# Reading an antibody interface on a PRD domain

The surface this antibody covers spans a helix near the target's N-terminus, the loop that follows it, and part of a later helix and its adjoining loop. The target is a PRD domain-containing protein from Erysipelotrichaceae, and the binder is an antibody Fv. All structures and binding outcomes here are computed predictions, not laboratory measurements.

Target sequence: MLKERMDILQQASVISQEVSDYVKQVIDLLEPSFSEKESGMEMFTTHLAMATQRIINQDEVEQLDEAIWNDVLKSPCYDLAEQTFITIEEMAPCKFPEGEKRFLMMHLCNLHQ

Starting heavy and light chains: VH: QVQLVQSGAEVKKPGSSVKVSCKASGGTLRRSIVSWVRQAPGQGLEWMGWILPALDFSNYAQKFQGRVIITADESSNTAYMELNSLKSEDTAVYYCAKFPVRSSGTYYSPLGNALDIWGQGTMVTVSS VL: DIVLTQTPLSLPVSLGDQASISCRSSQSLLSSDGKNRFHWYLQKPGQSPKLLIYKVSNRFSGVPDRFSGSGSGTDFTLKISRVEAEDLGVYFCSQVMFGGKRTFGAGTKLELK

Predicted starting complex, target first:
């Protein structure tokens, strides 16, 4: 299901095979912990795929609203989300700039809730 | 063969919104990626964004981010494009166009994501 | 964004002439998978655009063999060996790169002298 979504994005040329393979590895890592959160995992993995492809393309992204980022910083799930982010970034084909990290952290906090 | 039939021409005032429909027949939009492309009078083609109905996911060209909303309704087999805060320069023919998406196990579009099916176009005129 | 520059913008012909239309990309369209997702569309007067040539050189269903496409990377050419009346209209080049974004050339109007 989650991996099939990556195949569809790849067919559409939204993501490359390199990005699809990376996100499929992240799905394998996280799915046991989030099996009850199908919708959240769909949103997170699709966003991760898009963000990774933007970074590889050197495309710009609008900054997350500062008020929303302040809410993310106050989340009781922040530390867990950050550990998950660090693990995901270590697997990634690129380094995540701050702008992309903030969007991913928002989704990860929602996922850990 | 899939056909795309769009809603009729519209005349709008500046500052208002328009919502154009694109109904598929002869196949399901769920197995397609639907793009919206516009053409101002005497001008070229401008891609606005796409929706992937199977994933309920859409993405927009930067120029239209914040003003365009692209959606799909599986039950009516119809895609929609809504453009808000209309200006006179938004006067154009708006096209929906698509290419197919296969089931899993297929990683590449055989047509290289070329838009093989186009709607007939919808004229939107924005004037005072 | 990738800019496609078409030349000429207007191409007056007599029926039976050869015609050649160029499209130049601001950056290479050769993706990491070795493919050029570069296409030609024809818009006849009063009609929607229709796919003519896909992936540089492949004629779409029903397209006569007097149409041929060539090129790679940044430079692409559409040729018509013997122009017929049904070939008149505006020709657009187009590209898709990873990220799923599309751009079009400005168009070349093929018209009678």
């Amino acid at each position: 299901m989650l991996k099939e979504r990556m195949d569809i994005l790849q067919q559409a040329s939204v993501i490359s095979q390199e990005v699809s393979d990376y996100v499929k590895q992240v799905i394998d890592l996280l799915e046991p912990s989030f099996s009850e959160k199908e919708s959240g995992m769909e949103m997170f993995t699709t966003h991760l795929a898009m963000a990774t492809q933007r970074i590889i393309n050197q495309d710009e992204v609008e900054q997350l609203d500062e008020a929303i980022w302040n809410d993310v910083l106050k989340s009781p799930c922040y530390d867990l989300a950050e550990q998950t982010f660090i693990t995901i970034e270590e697997m990634a084909p690129c380094k995540f700039p701050e702008g992309e990290k903030r969007f991913l952290m928002m989704h990860l906090c929602n996922l850990h809730q | 063969q899939v056909q795309l039939v769009q809603s009729g021409a519209e005349v709008k005032k500046p500052g208002s919104s328009v919502k154009v429909s694109c109904k598929a027949s002869g196949g399901t939009l769920r197995r397609s990626i639907v793009s919206w492309v516009r053409q101002a009078p005497g001008q070229g083609l401008e891609w606005m964004g796409w929706i992937l109905p199977a994933l309920d996911f859409s993405n927009y060209a930067q120029k239209f981010q914040g003003r365009v909303i692209i959606t799909a309704d599986e039950s009516s087999n119809t895609a929609y494009m809504e453009l808000n805060s209309l200006k006179s320069e938004d006067t154009a023919v708006y096209y929906c166009a698509k290419f197919p998406v296969r089931s899993s196990g297929t990683y590449y579009s055989p047509l290289g994501n070329a838009l093989d099916i186009w709607g007939q176009g919808t004229m939107v005129t924005v004037s005072s | 964004d990738i800019v496609l520059t078409q030349t000429p913008l207007s191409l007056p012909v007599s029926l039976g002439d050869q015609a050649s239309i160029s499209c130049r990309s601001s950056q290479s369209l050769l993706s990491s998978d070795g493919k050029n997702r570069f296409h030609w569309y024809l818009q006849k007067p009063g009609q929607s655009p229709k796919l003519l040539i896909y992936k540089v050189s492949n004629r779409f269903s029903g397209v006569p063999d007097r149409f041929s496409g060539s090129g790679s990377g940044t430079d692409f050419t559409l040729k018509i060996s013997r122009v017929e009346a049904e070939d008149l209209g505006v020709y657009f080049c187009s590209q898709v790169m990873f990220g799923g974004k599309r751009t079009f050339g400005a168009g070349t109007k093929l018209e009678l002298k």

Numbering runs sequentially along each chain, without an antibody numbering scheme. Binder residues are labelled heavy or light. Each variant is built from, and compared with, the parent sequence, meaning the best design up to that point.

## 1. Heavy Phe57 to Leu

Problem: Would heavy Phe57 to Leu be a gain or a loss for predicted binding?

Solution: A large gain. This CDR-H2 position rests against target Thr46 and Met50 with either side chain, while nearby heavy Leu52 loses contact with target Ile8. The contacts alone do not explain the gain, but a smaller, branched side chain may fit this helix face better than a rigid ring. The variant becomes the parent sequence.

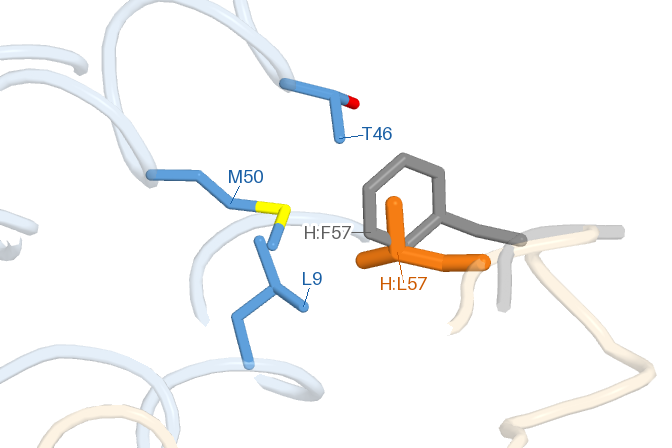
Heavy Phe57 to Leu near target Leu9, Thr46 and Met50, with the old side chain gray, the new one orange and the target's residues blue. Here and below, any dashes link polar atoms that lie close in one sampled model; a bond that most other predictions lack is treated as absent in the text.

## 2. Heavy Val101 to Ala and Tyr107 to Gln

Problem: Is predicted binding diminished in the variant with heavy Val101 to Ala and Tyr107 to Gln?

Solution: Yes, diminished. In CDR-H3, alanine gives up valine's contact with target Ile8. Glutamine keeps the main-chain hydrogen bond to target Gln11 but loses the ring's contacts with target Asp7 and Gln10. Other hydrogen bonds to target Gln11 and Ser13 also disappear, despite a new salt bridge elsewhere. The loop may be less well seated, though neither mutation can be blamed alone. The parent sequence stays.

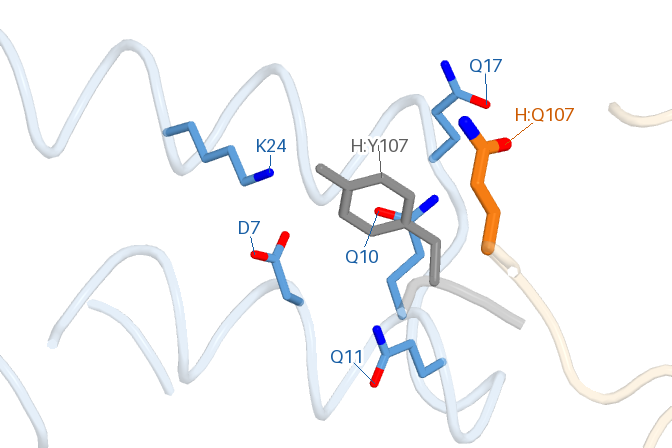
Heavy Tyr107 to Gln, shown with target Asp7, Gln10 and Gln11.

## 3. Heavy Tyr107 to Gly and light Gly100 to Ala

Problem: Suppose we make heavy Tyr107 to Gly and light Gly100 to Ala. Would that be an upgrade for predicted binding?

Solution: Yes, an upgrade. Heavy Gly107 sheds the contacts with target Asp7 and Gln10 but retains the backbone bond to target Gln11, so the ring appears dispensable. In CDR-L3, light Ala100 keeps its backbone bond to target Ser13 and adds a methyl group against target Val14, a natural nonpolar pairing. Heavy Leu52 also regains target Ile8. Either mutation could be responsible, and both are carried forward.

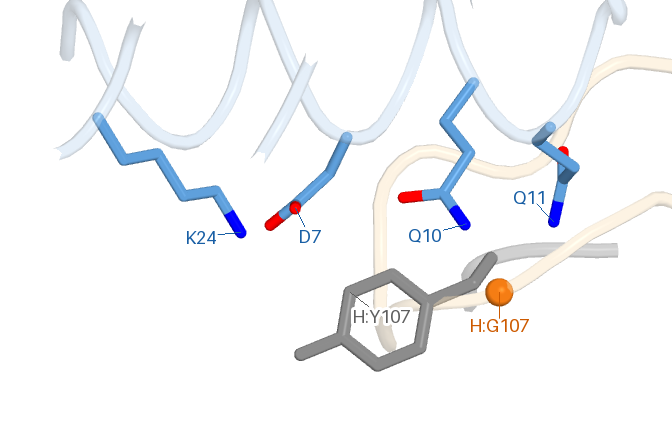
Heavy Tyr107 to Gly, shown with target Asp7, Gln10 and Gln11.

## 4. Heavy Arg102 to Gly and Ser103 to Gly

Problem: Relative to the parent sequence, would heavy Arg102 to Gly with Ser103 to Gly be expected to raise or lower binding?

Solution: Neither; it would likely leave binding about unchanged. Heavy Arg102 bonds to target Gln11 through its backbone, which glycine can do too. Heavy Ser103 only grazes target Ile8, and its replacement forms a backbone bond to target Gln11. These CDR-H3 side chains seem to contribute little. Neither mutation is kept.

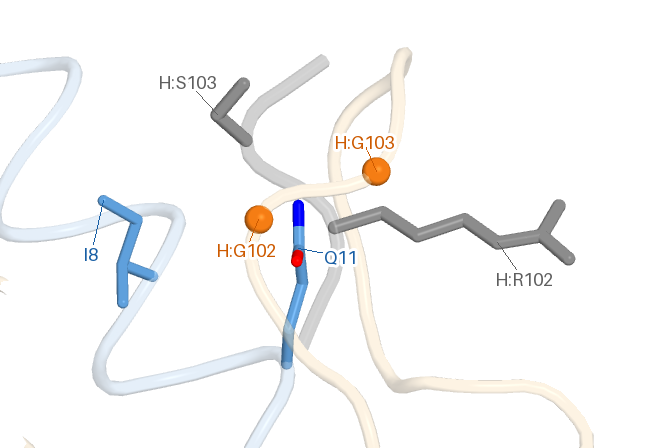
Heavy Arg102 to Gly and Ser103 to Gly, with target Ile8 and Gln11.

## 5. Heavy Tyr108 to Arg and Ser109 to Lys

Problem: Could heavy Tyr108 to Arg with Ser109 to Lys boost predicted binding?

Solution: No, it likely reduces binding. In the parent's CDR-H3, heavy Tyr108 lies against target Gln10, Ser16 and Gln17 and hydrogen-bonds to the backbone of that last residue. Heavy Ser109 nestles against target Gln11, bonding main chain to main chain. Neither replacement holds a steady contact, suggesting that this pair of long, positive side chains suits the uncharged patch poorly. The parent sequence stays.

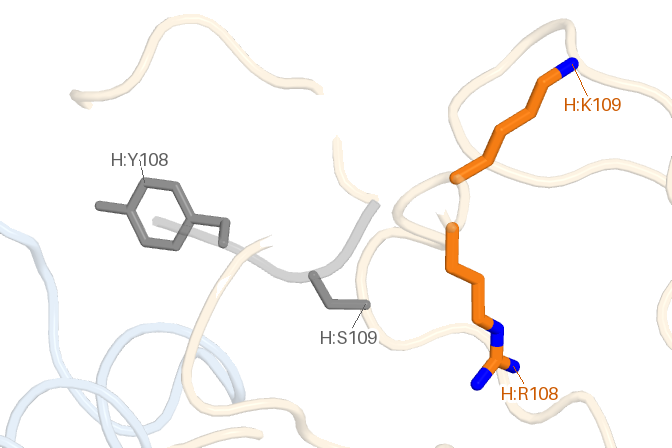
Heavy Tyr108 to Arg and Ser109 to Lys, with the old binder laid onto the new pose and no target residue close enough to be drawn.

## 6. Heavy Val101 to Ala and light Gly99 to Asn

Problem: Would the variant with heavy Val101 to Ala and light Gly99 to Asn be predicted to bind more weakly than the parent sequence, or more strongly?

Solution: Much more weakly, most likely. Heavy Ala101 again loses target Ile8 and only brushes target Gln11. In CDR-L3, light Asn99 gains contacts with target Val14, Met50, Gln53 and Asn57, but forfeits glycine's backbone bond to target Ser13. Light Ala100 also leaves target Val14. The added side chain may displace a close-fitting loop, although the heavy mutation could share the blame. Both are dropped.

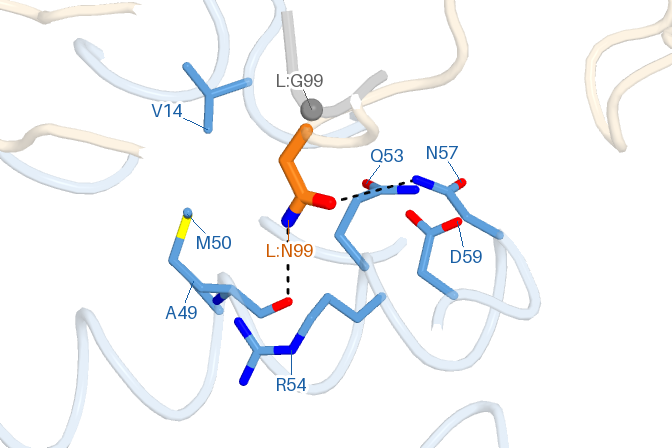
Light Gly99 to Asn among target Val14, Met50, Gln53 and Asn57.

## 7. Heavy Ser109 to Asp

Problem: Would heavy Ser109 to Asp be a gain or a loss for modelled binding?

Solution: A loss. Serine's close contact and backbone bond with target Gln11 give way to a glancing touch on target Ser13, and neighbouring heavy Tyr108 slips off target Gln10 and Ser16. Since lysine also loses these serine contacts, the position probably prefers a small, neutral residue to either charge. Serine stays.

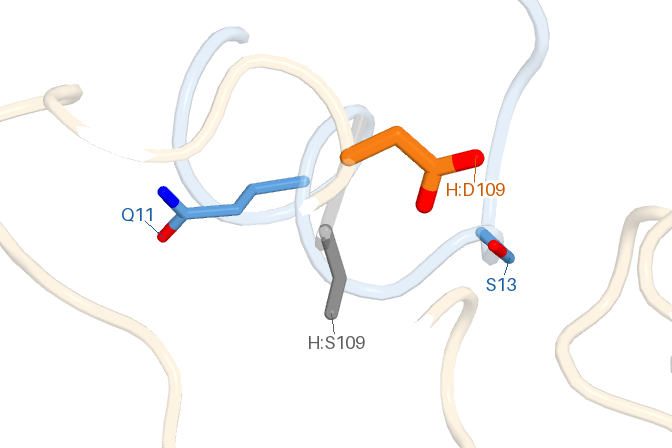
Heavy Ser109 to Asp beside target Gln11 and Ser13.

## 8. Heavy Leu57 to Phe and light Phe98 to Leu

Problem: Is predicted binding diminished in the variant with heavy Leu57 to Phe and light Phe98 to Leu?

Solution: Yes, greatly diminished. Heavy Phe57 adds target His47 to its contacts, but reverses the favorable mutation of variant 1. In CDR-L3, light Leu98 still meets target Ser13, Ser16, Gln53 and Asn57, yet no longer reaches target Ile15. Heavy Val101 also loses its contacts. Leucine may underfill the light-chain ring's site, but its cost cannot be separated from the reversal. The parent sequence stays.

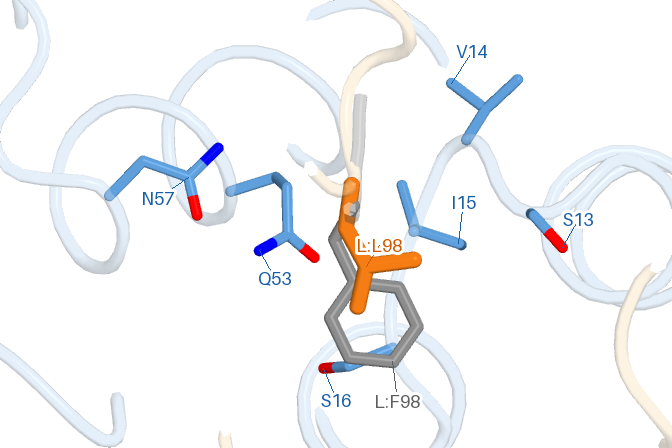
Light Phe98 to Leu, with target Ser13, Ile15, Ser16, Gln53 and Asn57.

## 9. Heavy Tyr108 to Asp and light Phe98 to Glu

Problem: Suppose we swap in heavy Tyr108 to Asp and light Phe98 to Glu. Would that be an upgrade for predicted binding?

Solution: No, a large downgrade. Heavy Asp108 keeps none of tyrosine's steady contacts. Light Glu98 retains target Ser16, Gln53 and the backbone bond to target Asn57, but loses target Ser13 and Ile15. Carboxylates are costly to strip of water and probably make poor substitutes for rings on these uncharged surfaces. Their separate effects are unknown, and neither is kept.

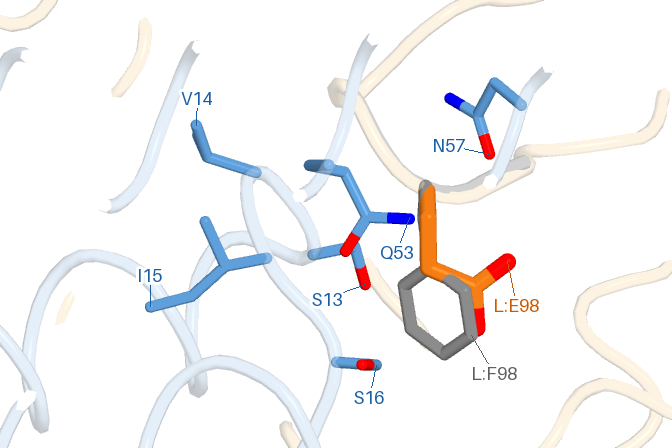
Light Phe98 to Glu, with target Ser13, Ile15, Ser16, Gln53 and Asn57.

## 10. Heavy Leu57 to Phe and Ser104 to Thr

Problem: Would heavy Leu57 to Phe with Ser104 to Thr be expected to raise or lower binding?

Solution: Lower it, most likely. Heavy position 57 touches target Thr46 and Met50 as before, and heavy position 104, in CDR-H3, only skims target Gln11 with either residue. Elsewhere, heavy Val101 loses target Ile8 and heavy Tyr108 stops lying against target Gln17. Variant 1 makes phenylalanine the likelier cause, although threonine is not tested alone. The parent sequence stays.

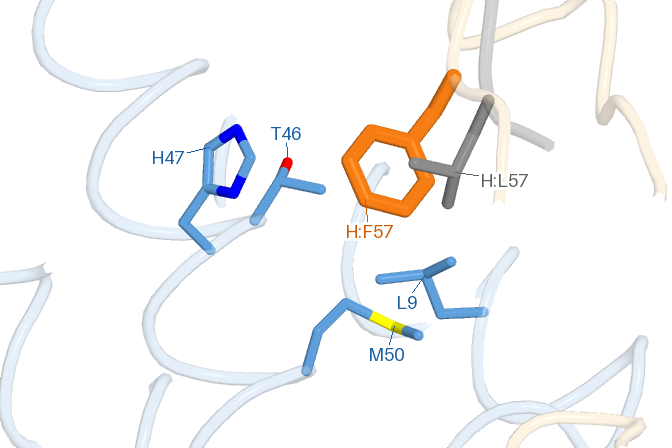
Heavy Leu57 to Phe near target Leu9, Thr46, His47 and Met50.

## 11. Light Ala100 to Phe

Problem: Could light Ala100 to Phe boost predicted binding?

Solution: No, it likely reduces binding sharply. The ring still touches target Val14, but the backbone bond to target Ser13, which both glycine and alanine can make, is gone. Heavy Tyr108 also loses much of its hold. The site apparently has room for a methyl group, whereas a ring pushes the backbones apart. Alanine stays.

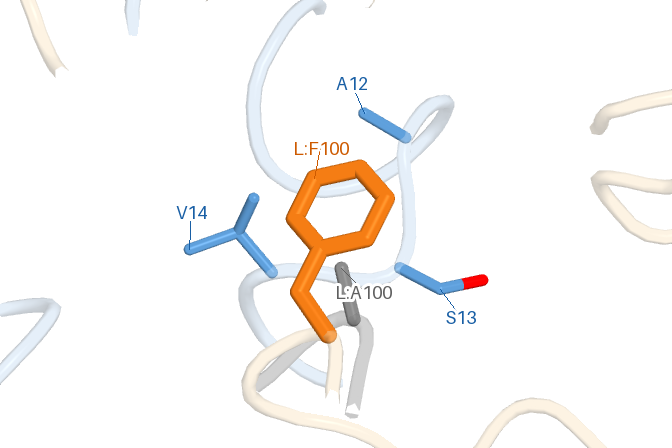
Light Ala100 to Phe beside target Ala12, Ser13 and Val14.

## 12. Heavy Leu55 to Phe and Asn113 to Asp

Problem: Would the variant with heavy Leu55 to Phe and Asn113 to Asp be predicted to bind more weakly than the parent sequence, or more strongly?

Solution: Probably neither; the two are roughly equal. In CDR-H2, heavy Phe55 covers target Arg5, Ile8 and Leu9 just as leucine does. In CDR-H3, heavy Asp113 keeps the hydrogen bond to target Ser13 but loses those to the backbone of target Gln11 and Ala12, as expected without an amide donor. Both mutations may be tolerated, or their effects may cancel. Neither is kept.

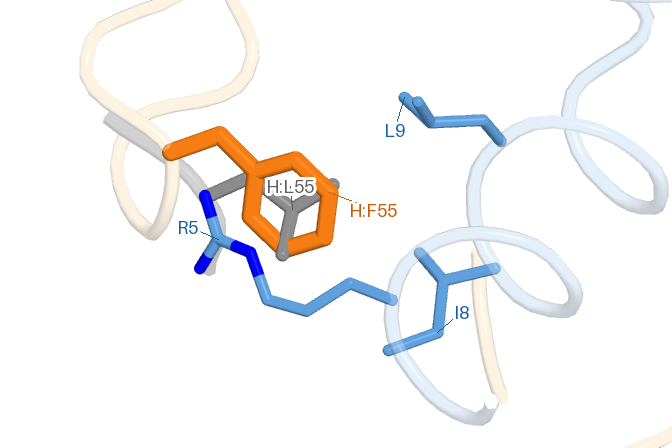
Heavy Leu55 to Phe against target Arg5, Ile8 and Leu9.

## 13. Heavy Ile33 to Leu and light Asn36 to Gln

Problem: Would heavy Ile33 to Leu with light Asn36 to Gln be a gain or a loss for predicted binding?

Solution: A gain. In CDR-H1, isoleucine's firm contact with target Ala12 becomes leucine's faint touch on target Ala12 and Val14. Light position 36, in CDR-L1, has no steady target contact before or after. Meanwhile, heavy Leu52 reaches target Ala12 and heavy Asn59 meets target Met50. The benefit may therefore be indirect, through a resettling of CDR-H2, and cannot be assigned to one mutation. Both enter the parent sequence.

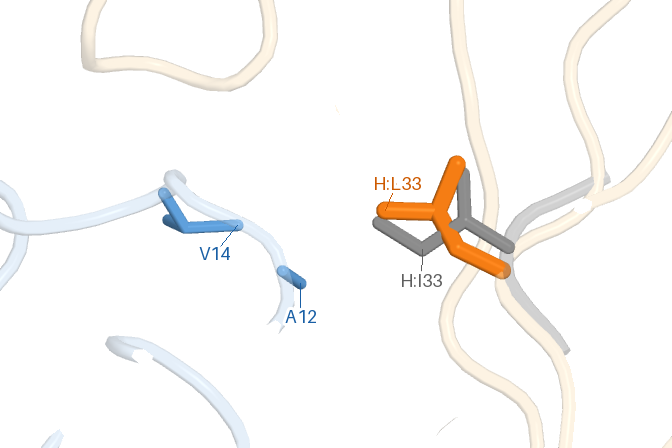
Heavy Ile33 to Leu near target Ala12 and Val14.

## 14. Heavy Leu57 to Pro and Tyr108 to Thr

Problem: Is predicted binding diminished in the variant with heavy Leu57 to Pro and Tyr108 to Thr?

Solution: No, it is about the same. Proline, also compact and aliphatic, maintains the contacts with target Thr46 and Met50. Threonine surrenders tyrosine's contacts and merely grazes target Gln11, while framework residue heavy Gln65 gains a hydrogen bond to target Glu62. The contacts do not readily explain the even result, but they show that heavy Tyr108 is replaceable in at least this setting. The parent sequence stays.

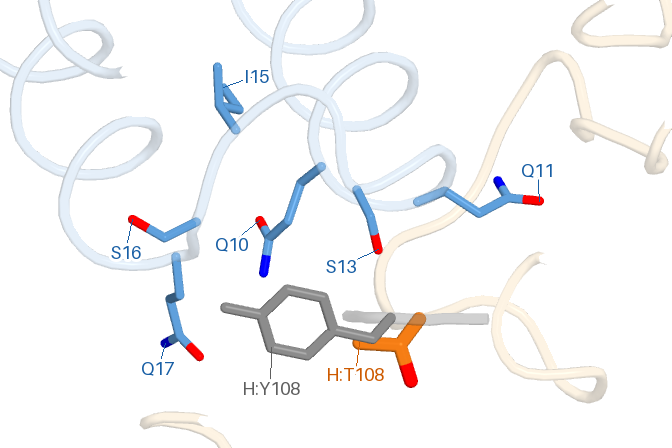
Heavy Tyr108 to Thr, with target Gln10, Gln11, Ser16 and Gln17.

## 15. Heavy Arg102 to Tyr

Problem: Suppose we make heavy Arg102 to Tyr. Would that be an upgrade for predicted binding?

Solution: No, more of a wash. Tyrosine loses arginine's close fit against target Gln11 but keeps the backbone hydrogen bond to it. As with glycine in variant 4, the main chain seems to do the useful work here. Arginine stays.

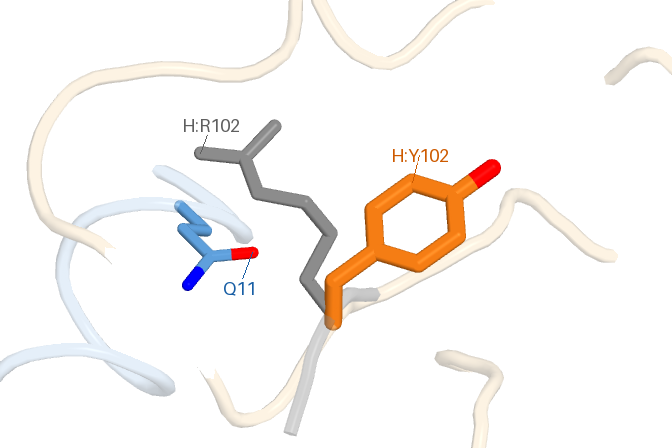
Heavy Arg102 to Tyr beside target Gln11.

## What this target wants from a binder

The best design overall is variant 13, which carries heavy Leu33, Leu57 and Gly107 with light Gln36 and Ala100. It is predicted to bind far better than the starting design, and its modelled interface is confident.

Final heavy and light chains: VH: QVQLVQSGAEVKKPGSSVKVSCKASGGTLRRSLVSWVRQAPGQGLEWMGWILPALDLSNYAQKFQGRVIITADESSNTAYMELNSLKSEDTAVYYCAKFPVRSSGTGYSPLGNALDIWGQGTMVTVSS VL: DIVLTQTPLSLPVSLGDQASISCRSSQSLLSSDGKQRFHWYLQKPGQSPKLLIYKVSNRFSGVPDRFSGSGSGTDFTLKISRVEAEDLGVYFCSQVMFGAKRTFGAGTKLELK

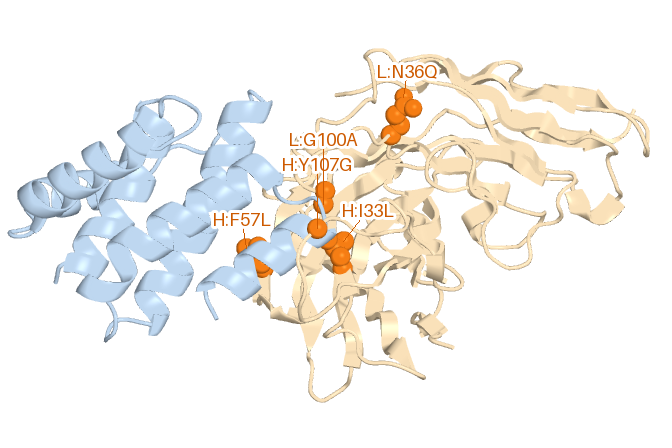
The whole final complex, with the target pale blue, the binder pale orange and the side chains that differ from the start as orange spheres.

The predictions favor a close backbone fit along target Gln11 to Val14. Heavy positions 102, 107 and 109 bond to target Gln11 through their main chains, supported by the side chain of heavy Asn113, while light Gly99 and Ala100 pair with the target's loop. Heavy position 102 accepts varied side chains, and glycine suffices at heavy 107. Heavy 109 and light 99 and 100 fare best when small and neutral.

Around this core, the predictions favor nonpolar cover of the right size. Heavy Leu52, Leu55 and Val101 meet target Ile8, heavy Phe99 meets target Ala12, and heavy Trp50 spans target Val14 and Met50. Heavy position 57 prefers an aliphatic residue against target Thr46 and Met50. Light Phe98 is worth keeping for its reach to target Ile15, as is heavy Tyr108, with less certainty. Light Lys101 supplies a salt bridge to target Asp59, though no variant tests its value.

The predictions disfavor phenylalanine at heavy 57 or light 100 and aspartate at heavy 109. On the weaker evidence of paired mutations, they also disfavor shrinking heavy Val101, enlarging light Gly99, and placing charges at heavy 108 or light 98.